Biochemist: The target is an ANTAR domain-containing protein from Streptomyces: MALSGLSGCPSLEPLSVTDLAQDVRRLCAENERLQRALTADAVRNQAVGVLAVLGRVTAEDACRVLREVAQRTGTGLDDLAAGVVRFAQGGDLPDEELGELRRVLDRFTGDARGQEQATTGT

The starting nanobody, numbered sequentially along its chain, is: QVQLVESGGGLVQAGGSLRLSCAASRSISGIFSMGWYRQAPGKQRELVADIFFNGSTKYADSVKGRFTIARDNAKNTAYLQMNSLKPEDTAVYYCNAQLSLTRSDELWGQGTQVTVSS

Here is the predicted structure of the unmutated complex.
């Protein structure tokens, strides 16, 4: 059965062996890209979790901290995230990156203290 | 209010040893790092040793090989073993705890005198 009409759909004619081989290679490469993207997302989320715990901030704020520090240091977001995860596991984090994490976190502490102060009545 | 309780300071001969201890007055979760700073008369306070939540350590160059920092995570206590003490190690030693990565979550001890006589 053949499909026609839309970009990305096979024609009504059977594909040649060469056309099928090219499609398989393209789909494999696309699959590999998607798998790498999922792995990168997982590492970023792990780093966000680490920062939320270590910095006593929400996951949302930790995500903003991670992105801002990557921008300020010129470090790729994925590289910084991997470094944060390794740091939690016993590795070293360069002093510049650690210092920027602290400086950026300080800006979010004011909001957390305001909310924490409002909720400390229990 | 949480306080850091320092112990182990005192007077010692050059070449001698002392062991400092620092514990939180009550349990504190999420301690990021604990360590010591020292301040000699007329000098600025300087880092001596620090130990992070992940077990990694940092030392001032002047104490490397002579001082060892360790941490008992269950007790929220840090220990500074000071060997081969020199008169230039004489200072008030202050325990520091960073409860989180955020700088505002920082605690300091009142300090303990270490005096190394020649």
């Amino acid at each position: 059965m053949a499909l026609s009409g839309l970009s990305g759909c096979p024609s009504l004619e059977p594909l040649s062996v060469t056309d099928l081989a090219q499609d398989v290679r393209r789909l494999c490469a696309e699959n590999e890209r998607l798998q790498r993207a999922l792995t990168a997302d997982a590492v970023r989320n792990q780093a966000v979790g680490v920062l939320a715990v270590l910095g006593r901030v929400t996951a949302e704020d930790a995500c903003r901290v991670l992105r801002e520090v990557a921008q300020r240091t010129g470090t790729g977001l994925d590289d910084l995230a991997a470094g944060v995860v390794r740091f939690a596991q016993g590795g070293d984090l360069p002093d510049e990156e650690l210092g920027e994490l602290r400086r950026v976190l300080d800006r979010f502490t004011g909001d957390a203290r305001g909310q924490e102060q409002a909720t400390t009545g229990t | 209010q949480v306080q850091l309780v320092e112990s182990g300071g005192g007077l010692v001969q050059a070449g001698g040893s002392l062991r400092l201890s620092c514990a939180a007055s009550r349990s504190i979760s999420g301690i990021f790092s604990m360590g010591w700073y020292r301040q000699a008369p007329g000098k600025q306070r300087e880092l001596v040793a620090d130990i992070f939540f992940n077990g990694s350590t940092k030392y001032a160059d002047s104490v490397k090989g002579r001082f060892t920092i360790a941490r008992d995570n269950a007790k929220n206590t840090a220990y500074l073993q000071m060997n081969s003490l020199k008169p230039e190690d004489t200072a008030v030693y202050y325990c520091n705890a960073q409860l989180s990565l955020t700088r505002s979550d920082e605690l300091w001890g009142q300090g303990t005198q270490v005096t190394v006589s020649s």

Structural biologist: Every structure and effect on binding here is a model's prediction, with no assay behind it.

Biochemist: Could S56N/S100T/R103S boost binding?

Structural biologist: S56 in CDR2 grazes target D92. In CDR3, S100 rests on target R56, and R103 contacts target R102 and D106, close to the target's own R103. Yes, predicted binding improves. N56 hydrogen-bonds to D92 and the G91 backbone, T100 stays against R56, and S103 adds a hydrogen bond to D106. These bonds and relief of charge repulsion may all contribute. This becomes the reference.

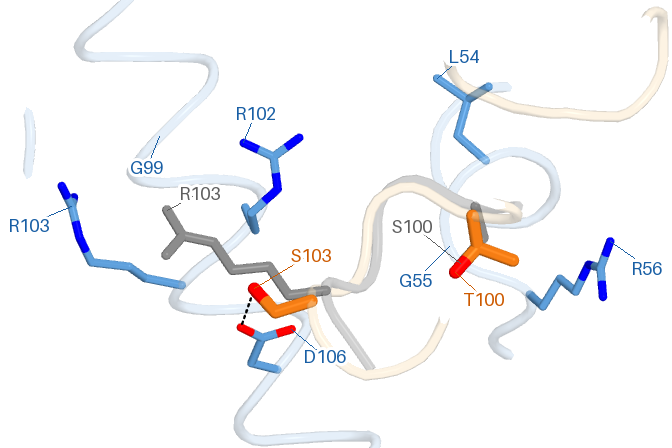
R103S and S100T near target R56, R102, R103 and D106, with old side chains gray, new ones orange and target residues blue. Dashes in these pictures mark polar contacts in a single prediction; some don't hold up in repeat predictions, and the text doesn't count them.

Biochemist: Imagine the reference with F32Y/K58M/S104A. How would affinity compare?

Structural biologist: F32 in CDR1 packs against target L54 and F87, K58 in CDR2 pairs with target D95, and S104 in CDR3 brushes target R113. Predicted affinity is far lower, with no reliable pose. Losing a salt bridge or pushing a hydroxyl into a hydrophobic patch could be responsible.

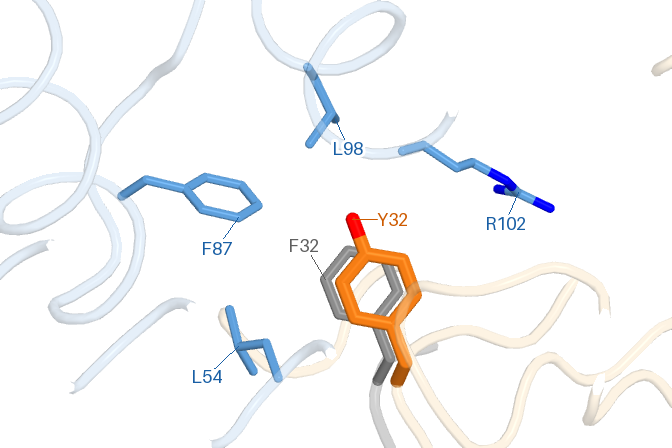
F32Y beside target L54 and F87.

Biochemist: If we make T102N/S104L, do we lose affinity?

Structural biologist: T102 in CDR3 skims target G55, L105, D106 and T109, while S104 hardly reaches R113. Yes, predicted affinity falls sharply. N102 packs against L105 and hydrogen-bonds to T109, and L104 grazes D106 and T109. Binder F32 gains contact with target R102, but binder L101 loses its backbone hydrogen bond to that arginine, so the larger side chains may shift the loop.

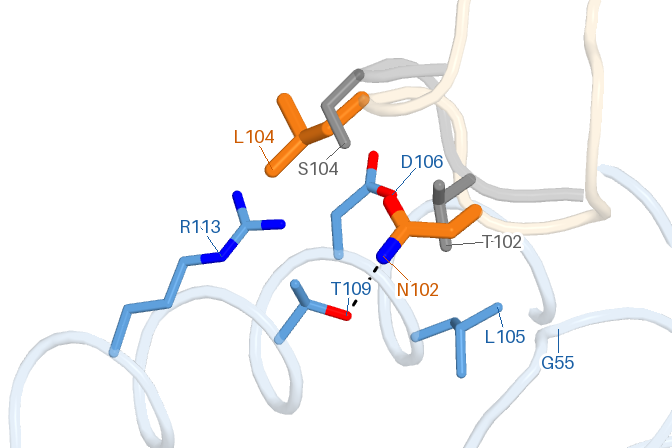
T102N and S104L near target L105, D106, T109 and R113.

Biochemist: Would T102S alone help or hurt?

Structural biologist: That threonine has only its light contacts with target G55, L105, D106 and T109. The mutation is predicted to help. S102 hydrogen-bonds to both D106 and T109 and packs against the latter. Removing the methyl probably lets the hydroxyl settle closer to this helix. The reference now includes S102.

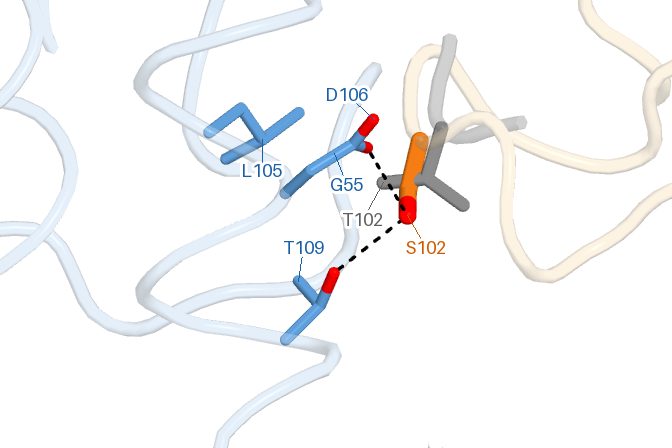
T102S beside target D106 and T109.

Biochemist: Could F32H/N56T strengthen binding?

Structural biologist: F32 lies against target L54 and F87, and N56 bonds to target G91 and D92. No, binding is expected to weaken greatly, and the model cannot place the binder confidently. Histidine is more polar than phenylalanine and threonine is shorter than asparagine; either could matter.

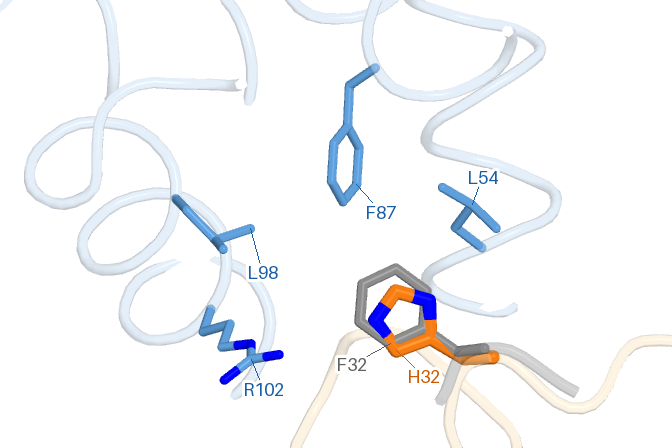
F32H near target L54 and F87.

Biochemist: How would a version with F53L/S104Q compare?

Structural biologist: F53 in CDR2 covers target L54, F87 and A88, while S104 sits loosely by target D106, T109 and R113. Expected affinity is much lower. L53 holds no consistent contact, and Q104 only brushes D106, T109 and G110. I suspect the lost aromatic packing, though the mutations come together.

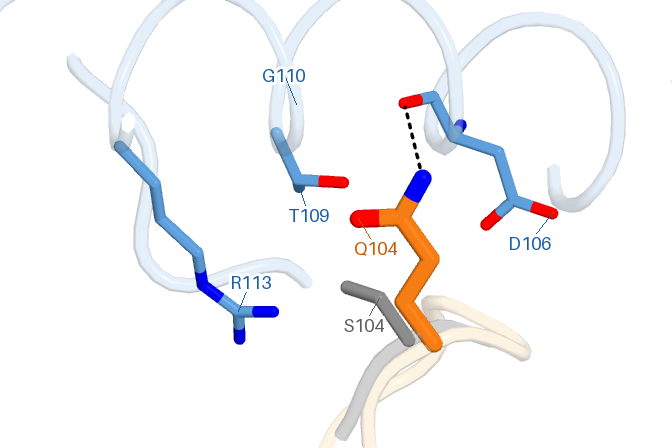
S104Q near target D106, T109, G110 and R113.

Biochemist: Do we lose affinity with F32L/N56K?

Structural biologist: These replace the ring against target L54 and F87 and the amide bonded to target G91 and D92. Yes, the predicted loss is large. L32 keeps L54 but misses F87. K56 forms a salt bridge with D92 but gives up the G91 bond. The new charge pair apparently cannot make up for what is lost.

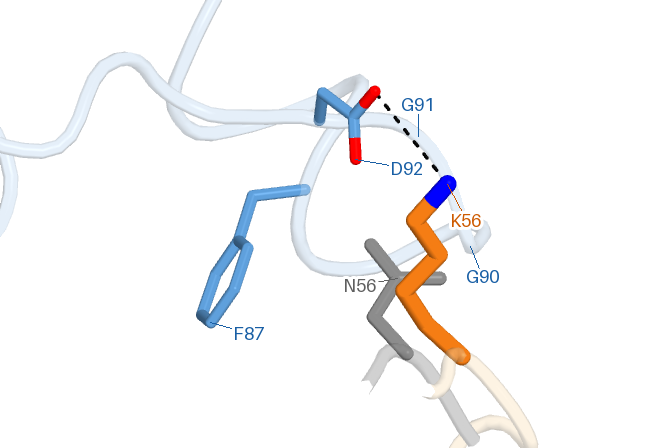
N56K beside target G91 and D92.

Biochemist: Would F32P/L99W/S104G help or hurt?

Structural biologist: F32 has its hydrophobic contacts, L99 in CDR3 grazes target R56, and S104 lightly meets target D106, T109 and R113. The mutations are predicted to hurt badly, leaving no dependable pose. Proline removes the aromatic surface, tryptophan adds bulk and glycine loosens the backbone, so several causes are plausible.

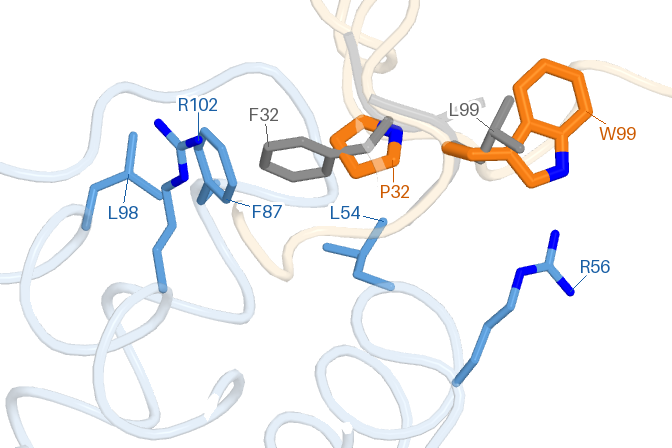
F32P and L99W near target L54, R56 and F87.

Biochemist: Could F53H/K58G/L101V improve binding?

Structural biologist: F53 packs against target L54, F87 and A88, and K58 pairs with target D95. Binder L101 nestles among target L54, R102 and L105, with backbone hydrogen bonds to L54 and R102. No, modelled binding drops steeply, and no convincing complex emerges. Altering three well-connected residues may remove too much support.

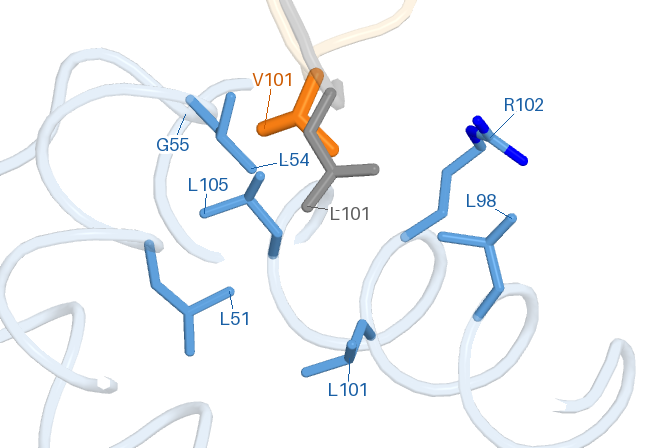
L101V, laid onto the earlier design's pose, among target L54, R102 and L105.

Biochemist: Imagine only N54I/T100S. Where would affinity stand?

Structural biologist: N54 in CDR2 hydrogen-bonds to the backbone of target F87 and lies against G90. T100 rests on target G55 and R56. Modelled affinity is far lower, and the pose is uncertain. Isoleucine's side chain cannot hydrogen-bond, making it the likelier culprit, since the starting design docks with serine at 100.

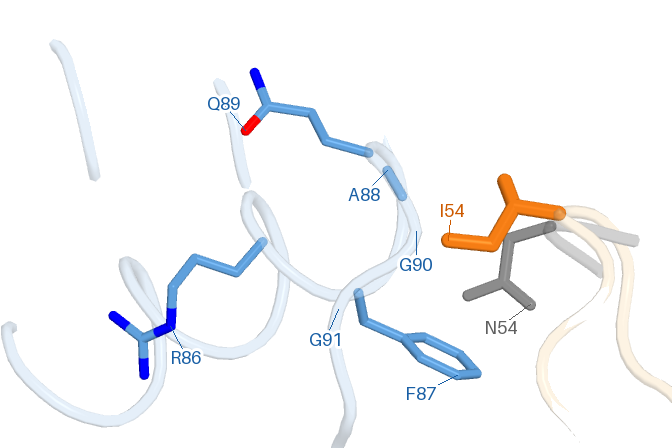
N54I, laid onto the earlier design's pose, near target F87 and G90.

Biochemist: If we make just F32H, do we lose affinity?

Structural biologist: Here only the ring against target L54 and F87 changes. Yes, predicted affinity falls a long way, with no trustworthy pose. F32H could therefore account for the F32H/N56T result by itself. The patch seems to favor a large, fully nonpolar ring, which also fits the rounds with tyrosine, leucine and proline.

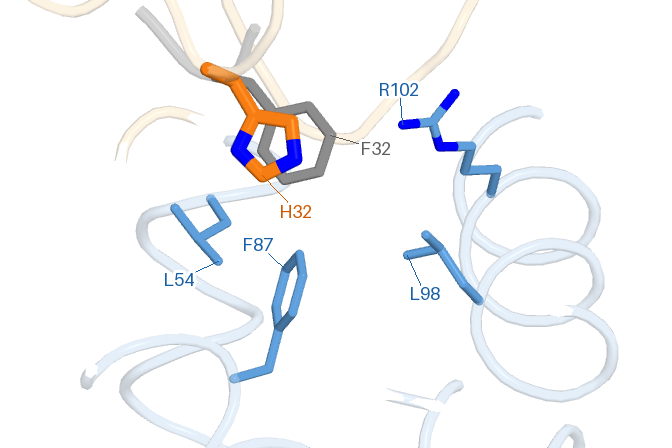
F32H on its own, facing target L54 and F87.

Biochemist: Would F52Y/N56P/S102W help or hurt the interaction?

Structural biologist: F52 in CDR2 leans on target L98, N56 bonds to target G91 and D92, and S102 to target D106 and T109. The prediction is that the mutations hurt severely, and docking becomes unreliable. Proline lacks the amide, and tryptophan may crowd the space that serine fits. Tyrosine's share is unknown.

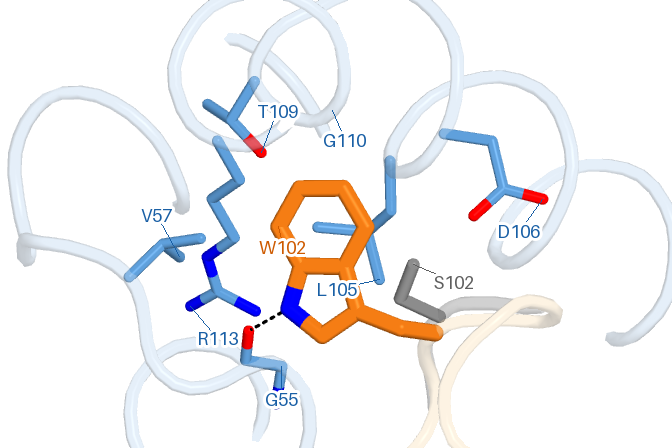
S102W near target L105, D106 and T109.

Biochemist: Could N56Y boost binding?

Structural biologist: N56 supplies the hydrogen bonds to target D92 and the G91 backbone. No, it is predicted to weaken binding. Y56 packs against D92 but makes neither bond. This target loop appears to reward an amide that reaches both partners more than it rewards added surface.

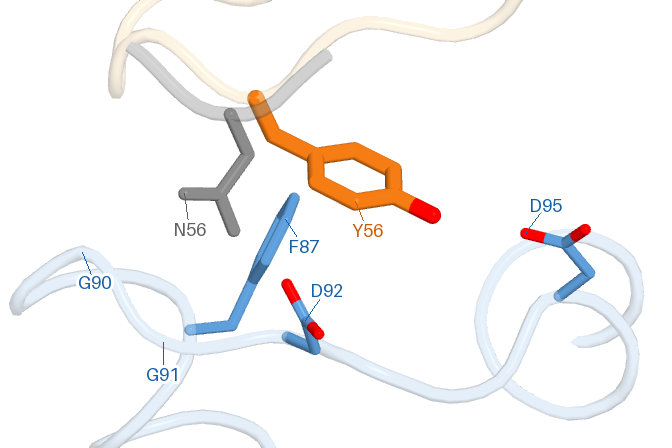
N56Y beside target G91 and D92.

Biochemist: How would the reference fare with T57M/L101F/S102T?

Structural biologist: T57 in CDR2 has no lasting target contact. Binder L101 sits among target L54, R102 and L105, and S102 bonds to target D106 and T109. Computed affinity is much lower, without a credible pose. S102T undoes an earlier gain, but designs with T102 do dock, so the bulkier F101 may add to the damage.

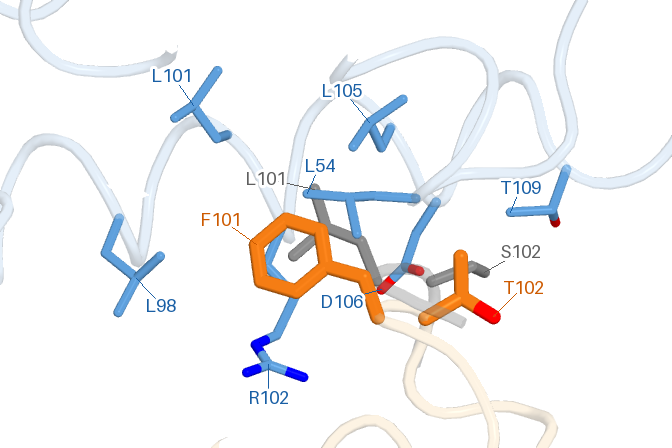
L101F and S102T near target L54, R102, L105, D106 and T109.

Biochemist: Does F53T/S104V/D105F cost us affinity?

Structural biologist: F53 covers target L54, F87 and A88, S104 has only glancing contacts, and D105 in CDR3 forms a salt bridge with target R113. Yes, predicted affinity plunges, and the binder finds no clear placement. Removing both an aromatic contact and a charge pair probably explains it.

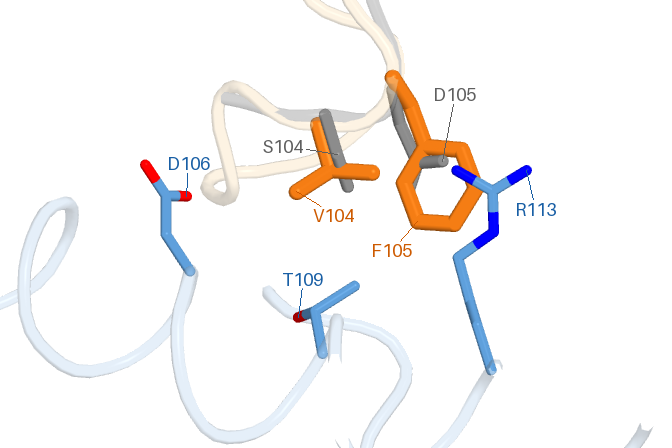
S104V and D105F near target D106, T109 and R113.

Biochemist: Would F52I/L101I help or hurt?

Structural biologist: F52 touches target L98, and binder L101 lies among target L54, R102 and L105. The mutations are expected to hurt. I52 packs against F87 instead. I101 keeps its backbone bonds but trades packing on R102 for L98. Elsewhere, binder F32 loses target L54 and binder K58 loses its bridge to D95. The changed shapes may shift the whole binder.

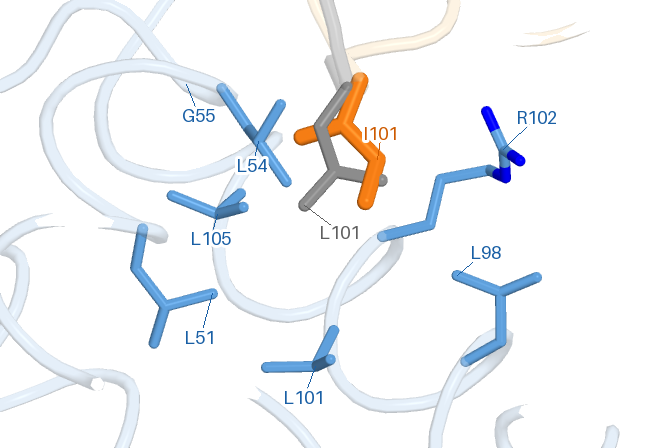
L101I among target L54, L98, R102 and L105.

Biochemist: Could G30E/F52Y/L101Y tighten binding?

Structural biologist: G30 in CDR1 grazes target R56, F52 rests on target L98, and binder L101 holds CDR3 against target L54, R102 and L105. No, computed binding suffers greatly, and the pose is unresolved. Tyrosine may be too large for the leucine's niche, though the other two mutations could contribute.

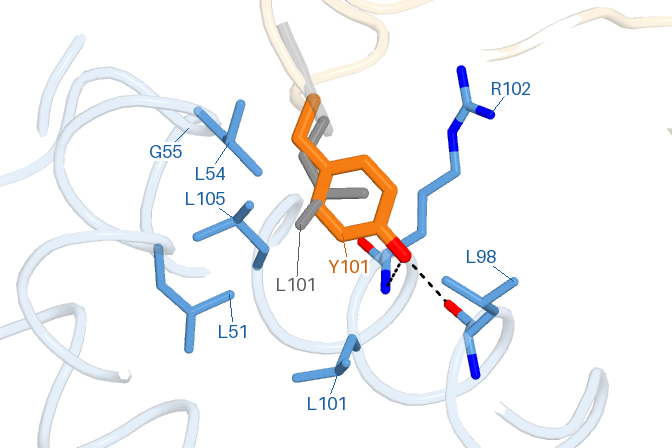
L101Y among target L54, R102 and L105.

Biochemist: Imagine the reference with S29D/S104K. How would affinity compare?

Structural biologist: S29 in CDR1 makes no regular target contact, and S104 skims target D106, T109 and R113. Predicted affinity is higher. D29 still has no steady partner, while K104 packs against D106. Lysine may suit that acidic neighbor, but no salt bridge appears, so the contacts explain the gain only partly. Both mutations are kept.

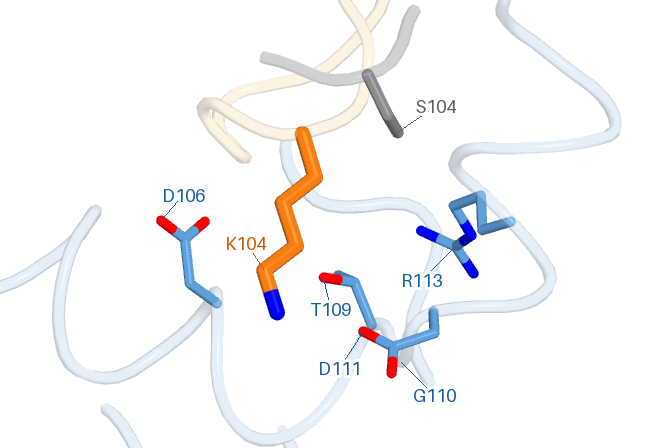
S104K beside target D106, T109 and R113.

Biochemist: Which design comes out best overall?

Structural biologist: That one, carrying S29D/S56N/S100T/T102S/R103S/S104K. It is predicted to bind far better than the start, with moderate confidence in its interface. Its sequence is: QVQLVESGGGLVQAGGSLRLSCAASRSIDGIFSMGWYRQAPGKQRELVADIFFNGNTKYADSVKGRFTIARDNAKNTAYLQMNSLKPEDTAVYYCNAQLTLSSKDELWGQGTQVTVSS

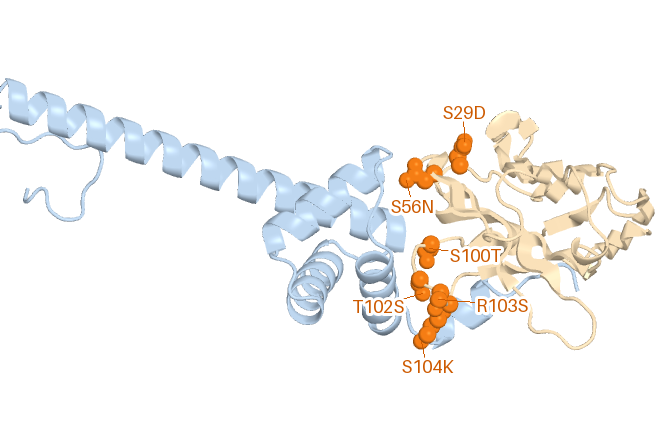
The final complex, with the target pale blue, the binder pale orange and side chains that differ from the start as orange spheres.

Biochemist: What does this target want from a binder?

Structural biologist: The predictions favor a hydrophobic center: binder F32 and F53 against target L54 and F87, F52 against L98, and a leucine at 101 packed among L54, R102 and L105 and secured by backbone bonds.

Around it they favor compact polar side chains: binder N54 and N56 for the target's stretch from F87 to D92, and S102 and S103 for D106, with S102 also reaching T109. Binder T100 rests on target G55 and R56, and K104 on D106. Salt bridges join binder K58 to target D95 and binder D105 to target R113.

They argue against a polar ring at binder position 32, an aromatic at 56, and anything larger than serine at 102. Only F32H, N56Y and T102S are tested alone. Keeping F53, L101 and the salt bridges, and avoiding positive charge at binder position 103, are inferences from combined mutations.